The surface in question, on an inhibitor I9 domain-containing protein from Pyricularia, is assembled from helices, strands and loops, with aliphatic and aromatic side chains lying among polar and charged ones. The binder set against it is a 67-residue helical miniprotein. All structures and outcomes described here come from computational prediction and assessment of the interface, and none has been measured.

The target sequence is MKATVLAYFFTFALVTDTVAAGRVVLPKQVFIGTAVDPQSISTSGGFPGTEPVATTSSYESAKEVALKERDAIKASDAYVYVINTGLLGDHLQDIHSTFSRTGGPKRIYKDQWTSDIGIRTDYLVKVDVLKSNGRKVIVLPKDMSKQEPNHLSLSSPYYGKRLVWPLGSTSQTENGAGSSSGHVGIQIE

The binder, which serves as the first working design, starts as MKISLRRFFKLYRLYMYNLSRYHRLELLDVRASGSEERIAEILEEFREDYREALRYFRELYRRNFLQ

Predicted complex (target, then binder):
């Protein structure tokens, strides 16, 4: 975990987000940061739940991820998808509390909230578009399909291809760069 | 601890997915700016993370379903 994430955790902990009468207090919103544009997400109907969908309650953490993905694929824009948690309810799991209380593995991901179902476009509040010129533009869910695809540099490994969330999935790469980032860590023995 | 088999695999899938996503994000960052030596260090840390997680879930399975 990078020091930047730790700093945001301390700042976020200062904001009292514990008002609920229940055992687990859902944040009002969670965020997904990515370089996959709203048109592409709209085409998929949202963030499909074939795998759990990882989100964060920290806007800044989501923004950092979005910018890193943008730079890694040499795209123009980055996106932060803002999600209302009310429709997710019990499907949204606080990773830290789920595993820290059960004596689970020591790597515990603060501010990580993971949905065990897909996140449909009608769960979204808005999309913040982080433009290359530093401006932020807001896109409403009804307008996601009208957005242009993210612009990719000619040197992008994804140039000429439709982006599919999550980046690095097998469905978005056709060049068989082989070691598509399944990353050895997923299959470690 | 008494968990169902379905809950066990849900917990396993949930944790391992989040771990791999964390590793992916760390690797994106290091590859943008890090040396080959730093990348090798990070990959070994990832391997240890997975070993620790697998040990935990194997023991959890043993305690709940093999005794």
């Amino acid at each position: 975990m990078k020091a930047t994430v730790l700093a945001y955790f301390f700042t976020f902990a200062l904001v009292t987000d514990t008002v609920a009468a229940g055992r687990v207090v859902l944040p009002k919103q969670v965020f997904i940061g990515t370089a996959v544009d709203p048109q592409s997400i709209s085409t998929s109907g949202g963030f499909p739940g074939t795998e759990p969908v990882a989100t964060t309650s920290s806007y800044e953490s989501a923004k950092e991820v979005a910018l890193k993905e943008r730079d890694a694929i040499k795209a123009s824009d980055a996106y932060v998808y803002v999600i209302n948690t009310g429709l997710l309810g019990d499907h949204l799991q606080d990773i830290h509390s789920t595993f820290s209380r059960t004596g689970g593995p020591k790597r515990i991901y603060k501010d990580q909230w993971t949905s065990d179902i897909g996140i449909r476009t009608d769960y979204l509040v808005k999309v913040d578009v982080l433009k290359s010129n530093g401006r932020k533009v807001i896109v409403l869910p009804k307008d996601m399909s009208k957005q242009e695809p993210n612009h990719l540099s000619l040197s992008s490994p994804y140039y000429g291809k439709r982006l599919v969330w999550p980046l690095g999935s097998t469905s978005q790469t056709e060049n068989g760069a082989g070691s598509s980032s399944g990353h050895v860590g997923i299959q470690i023995e | 601890m008494k968990i169902s088999l379905r809950r066990f695999f849900k917990l396993y899938r949930l944790y391992m997915y989040n771990l791999s996503r964390y590793h992916r994000l760390e690797l994106l960052d290091v590859r943008a700016s890090g040396s080959e030596e730093r990348i090798a260090e990070i990959l070994e840390e990832f391997r240890e993370d997975y070993r620790e997680a697998l040990r935990y879930f194997r023991e959890l399975y043993r305690r709940n379903f093999l005794q």

Trial 1 changes S to Y at position 20 and L to M at position 25, both in the binder's first helix. The starting design has no reliable placement on the target, so neither residue has known partners. The prediction is that the variant will lose affinity. It also lacks a reliable placement, leaving the loss unexplained, and is dropped.

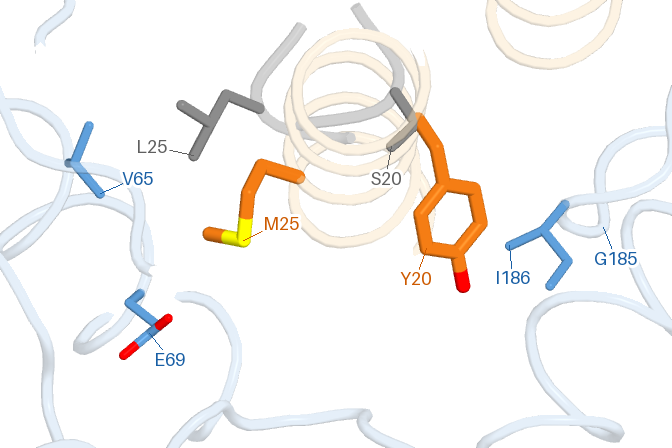
S20Y and L25M, with old side chains in gray, new ones in orange, and target V65, E69, G185 and I186 in blue. Only one of the repeated predictions is pictured each time, with dashes for its possible hydrogen bonds; only those that persist from model to model count as bonds in the text.

In trial 2 the binder is altered by L to K at position 54, in the second helix, where contacts are equally uncertain. Its predicted grip stays about as it was. No defined binding mode emerges, and the leucine remains.

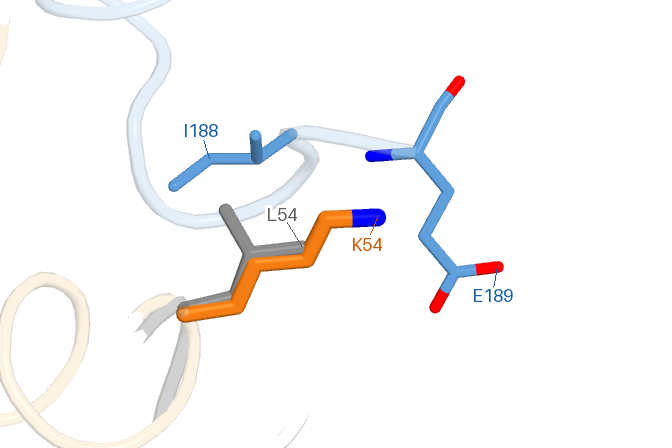
L54K near target I188 and E189, with the old binder laid onto the new pose.

Trial 3 changes E to F at position 52, another second-helix site without assignable partners. The computed call is that binding is flat. The added aromatic ring finds no dependable contact, and the working design stands.

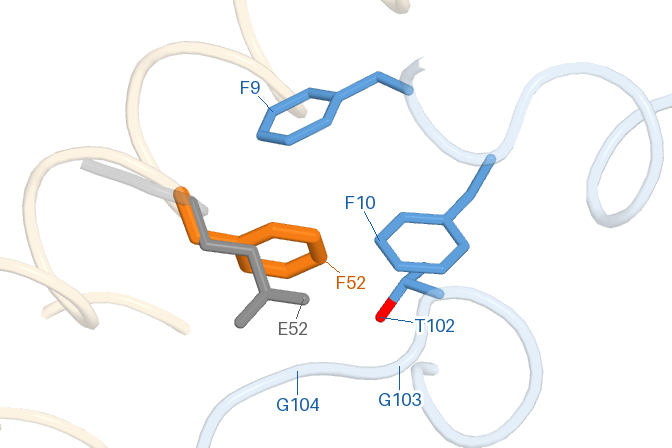
E52F near target F9, F10 and T102, with the old binder laid onto the new pose.

Trial 4 pairs Y to F at position 17 with D to P at position 29, first-helix residues whose contacts are undefined. The variant is predicted to bind the target better and becomes the working design. A definite pose appears, with binder F17 against target E51, P52 and T114, and binder P29 against target K68 and A72. Shedding a hydroxyl and a charge may make these sites easier to bury, although neither mutation is tested alone.

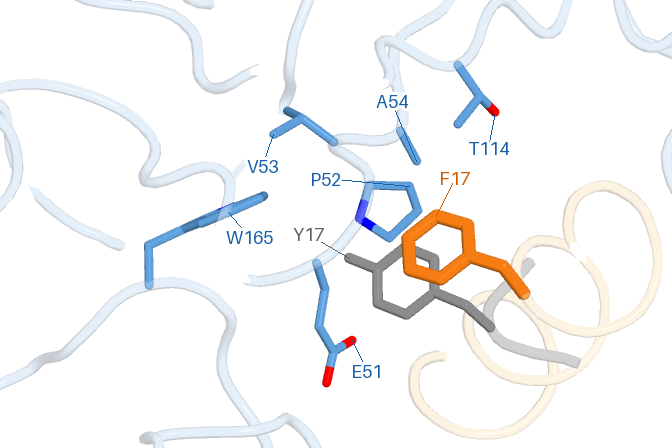
Y17F among target E51, P52, A54 and T114.

Trial 5 changes R to K at position 6 and E to W at position 26, where the old side chains only graze target D17 and R107, respectively. With these in place, the binder is predicted to underperform the working design badly. It no longer settles into a trustworthy pose. The bulky indole may be hard to accommodate, but such faint original contacts explain little.

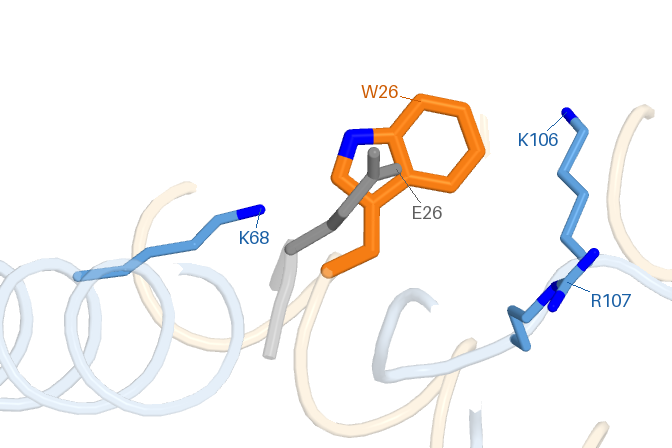
E26W with target K68, K106 and R107.

Trial 6 changes Y to F at position 50, a second-helix residue with no lasting contact with the target. This variant is expected to lose affinity. The phenylalanine finds no partner either, but the binder shifts and its L14 leaves target F99. The missing hydroxyl therefore seems to act indirectly, and the tyrosine is retained.

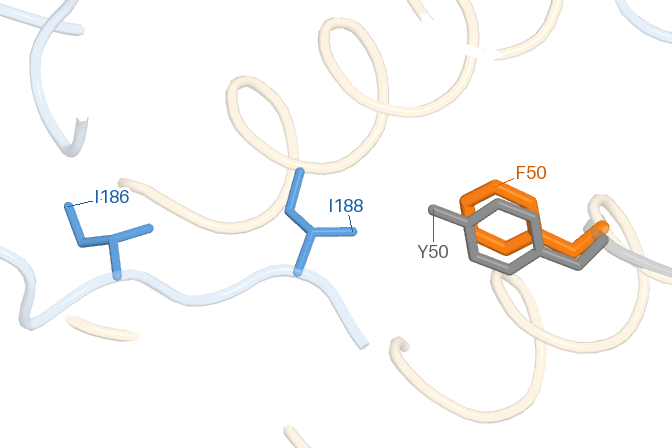
Y50F with target I186 and I188.

In trial 7 the first helix is altered by R to Y at position 24, where the arginine rests on target P166 and G168. The modelled grip tightens, and the mutation is kept. Binder Y24 hydrogen-bonds to target E69 and lies against target L167 and G168, while a shift in pose takes binder L25 off that glutamate. Tyrosine probably suits the site because it offers a flat ring to the loop and a hydroxyl to the carboxylate.

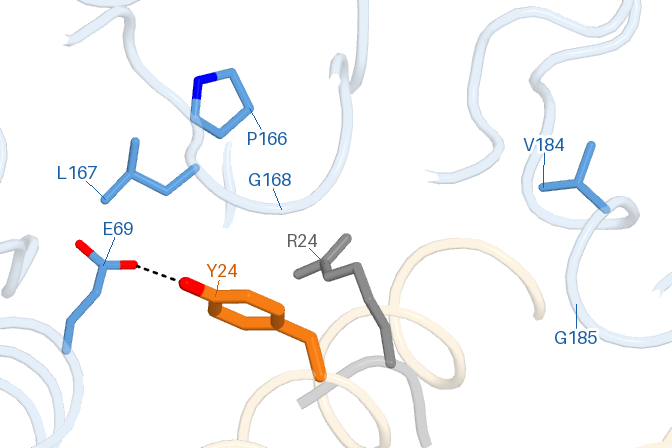
R24Y beside target E69, P166, L167 and G168.

Trial 8 combines R to Y at position 13, M to D at position 16 and L to Y at position 28. The arginine has no regular partner, the methionine touches target G182, and the leucine sits against target K68, E69 and A72. The computed call is that binding is sharply down, and all three are discarded. No credible pose survives. Crowding at position 28 or an unpaired charge at position 16 could be responsible.

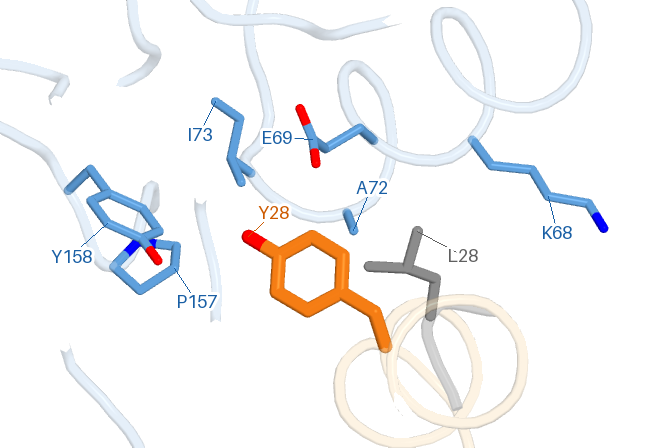
L28Y near target K68, E69 and A72, with the variant laid onto the earlier design's pose.

Trial 9 changes L to I at position 11 and Y to H at position 15, two first-helix residues that lean on target F99. The variant is predicted to bind far worse and is set aside. It adopts a different pose, in which binder H15 still meets target F99 and P105, as the tyrosine does, but binder I11 has no stable contact. Isoleucine's branching near the backbone may spoil the fit, though the histidine could also contribute.

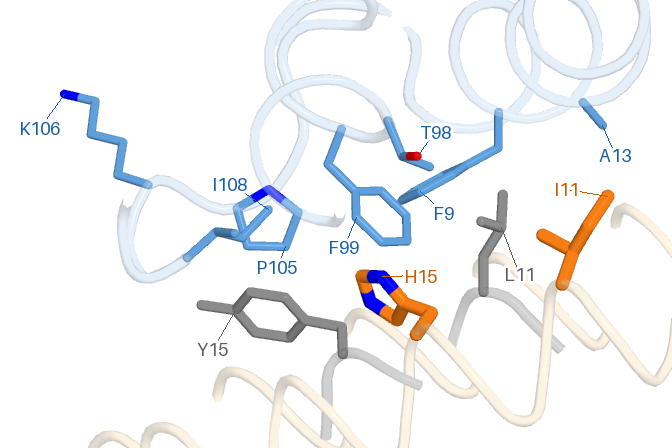
Y15H and L11I with target T98, F99, P105 and I108.

Trial 10 changes N to Y at position 18 and Y to D at position 22. The asparagine touches target I95 and hydrogen-bonds to target Q112 and T114; the old tyrosine lies against target R107 and Y109, hydrogen-bonding to the former. With both mutations in place, the binder falls far below the working design in predicted affinity. Its placement becomes uncertain, plausibly because a large ring cannot fit the asparagine's polar niche and aspartate cannot replace an aromatic surface.

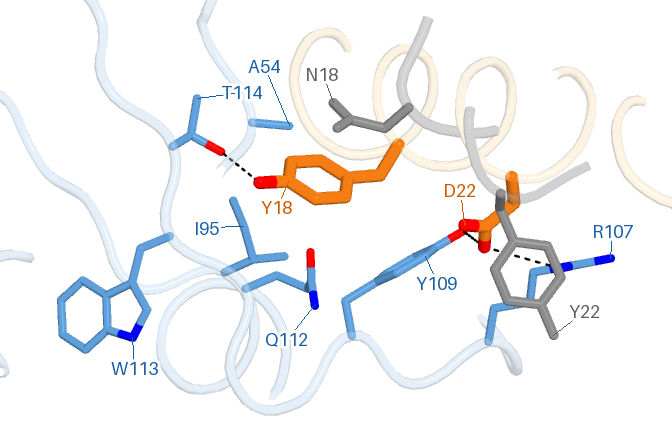
N18Y and Y22D among target I95, R107, Y109, Q112 and T114.

Trial 11 changes L to N at position 28, which contacts target K68, E69 and A72, and A to G at position 53, which brushes target P105. The prediction is that this variant will lose much of its affinity, and it is rejected. No dependable pose remains. Both replacements tried for L28 accompany large losses, suggesting a preference for leucine, but neither is isolated, and here glycine may also weaken the second helix.

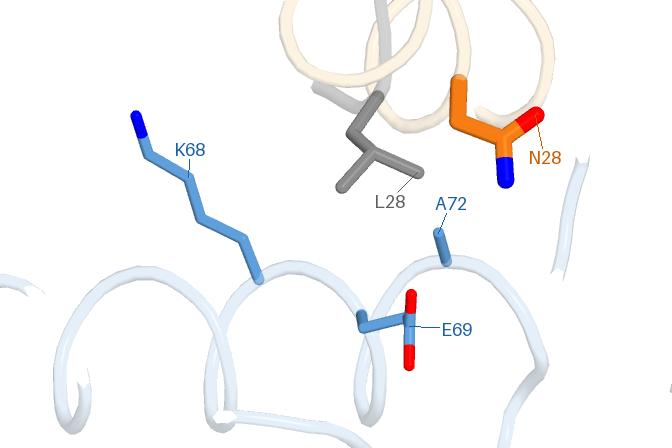
L28N beside target K68, E69 and A72, with the variant laid onto the earlier design's pose.

In trial 12 the binder is altered by L to S at position 27, L to R at position 43 and F to N at position 46. None of the old residues consistently touches the target. The predicted grip tightens, and all three mutations are carried forward. The new residues make no steady contacts either, but the pose adjusts. Binder R21 gains a hydrogen bond to the backbone of target L167, and binder P29 meets target K68. Binder Y22 loses its hydrogen bond to target R107, and binder E52 its packing against target K106. The benefit appears indirect, perhaps arising from repacking between the helices.

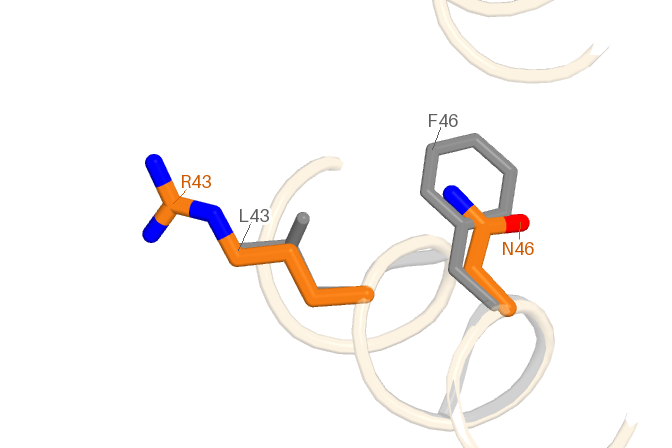
L43R and F46N, with the old binder laid onto the new pose and no target residue near enough to draw.

Trial 13 changes Y to R at position 15, which contacts target F99 and I108, and Y to K at position 50, which has no regular partner. The computed call is that binding is up, and both join the working design. Binder R15 stays on target F99, while binder K50 just reaches target E189. As the pose shifts, binder L14, F17 and R21 pick up packing against target P52, E51 and A54, respectively. Closer seating of the first helix is a likely cause, with the credit undivided between the mutations.

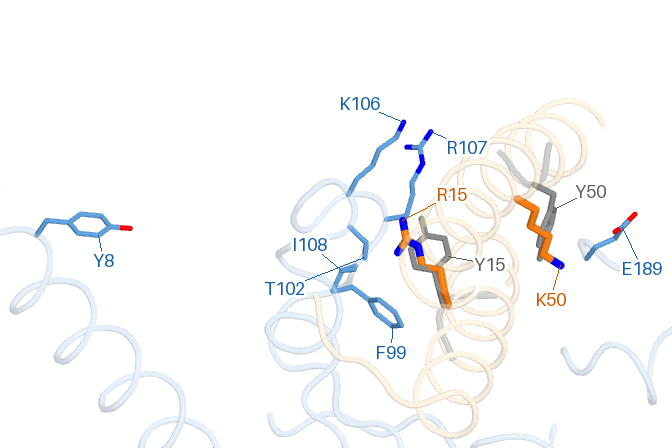
Y15R and Y50K with target F99, I108 and E189.

Trial 14 changes D to N at position 49 and Y to V at position 56, in the second helix. The aspartate forms a salt bridge with target R107, and the tyrosine rests on target T102. The variant binds far worse in the model and is dropped. It has no well-defined pose. Neutralizing the aspartate and shortening the tyrosine may together remove this helix's hold on the target loop.

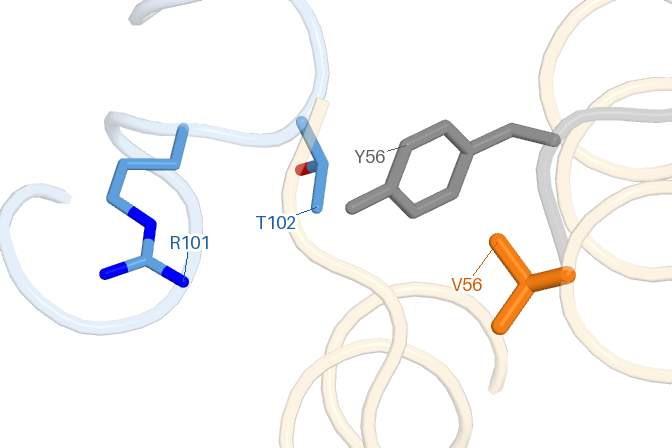
Y56V near target R101 and T102, with the variant laid onto the earlier design's pose.

Trial 15 changes L to V at position 25, which touches target V65 and Y109, and I to Y at position 39, which has no persistent contact. With these in place, the binder is expected to underperform the working design. The new tyrosine finds no partner, and the valine retains only target V65. The pose shifts, parting binder L14 and F17 from target P52 and E51 and breaking the hydrogen bond between binder N18 and target Q112. Valine may be too short to span the site.

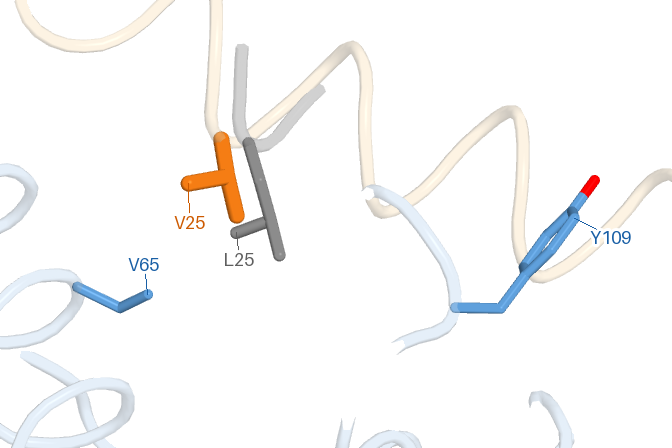
L25V with target V65 and Y109.

Trial 16 changes S to T at position 20, which skims target T170, and E to L at position 26, which packs against and hydrogen-bonds to target Y109. The variant is expected to keep roughly the affinity of the working design and is not adopted. In a shifted pose, the threonine has no steady partner and the leucine only grazes target Y109. The glutamate's hydrogen bonds may be worth little more than those it could make with water.

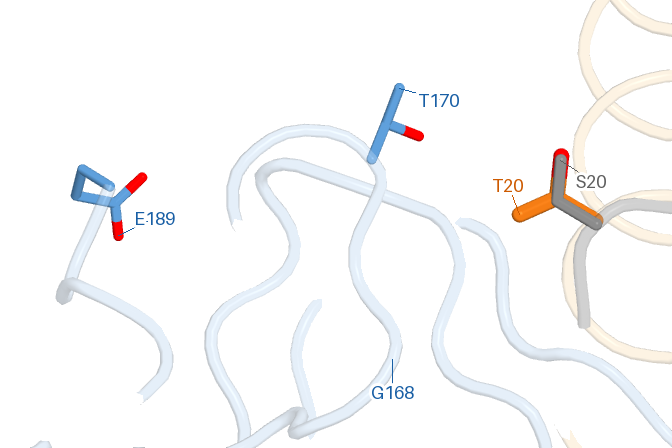
S20T with target G168, T170 and E189.

The best design overall is the one from trial 13, carrying Y15R, Y17F, R24Y, L27S, D29P, L43R, F46N and Y50K. It has a confidently modelled interface and is predicted to bind far better than the start.

Its sequence is MKISLRRFFKLYRLRMFNLSRYHYLESLPVRASGSEERIAEIREENREDKREALRYFRELYRRNFLQ

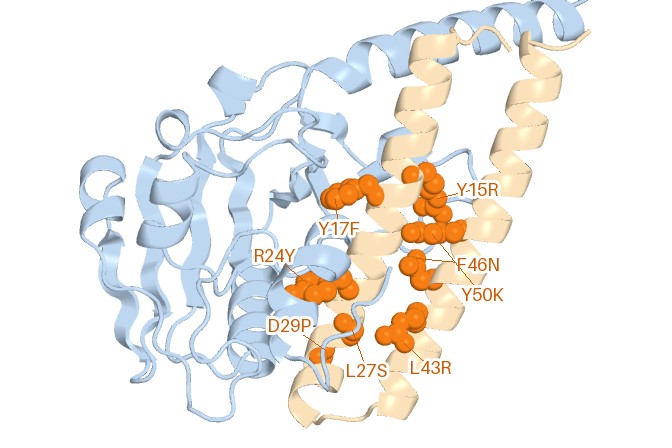
The final complex, with the target pale blue, the binder pale orange, and side chains that differ from the start as orange spheres.

The predictions favor a binder whose first helix carries most of the interface. It offers leucines at positions 11 and 14 to target F99, a phenylalanine at 17 to target P52 and T114, and a small amide at 18 to target Q112. Farther along, a ring at 22 covers target R107 and Y109, and a tyrosine at 24 bonds to target E69, the one gain traced to a single mutation. Leucines at 25 and 28 and a proline at 29 meet the target helix bearing V65 and K68. The second helix supplies complementary charges, pairing binder R47, D49 and E52 with target E189, R107 and K106, and sets its Y56 on target T102.

The predictions also favor polar residues at binder positions 27, 43 and 46 as a group, and basic ones at 15 and 50 as a pair. They disfavor phenylalanine at 50 and, on the less certain evidence of combined mutations, bulk at 18, an acid at 22, tryptophan at 26, replacement of the leucines at 11, 25 and 28, and loss of the charge at 49 or the ring at 56.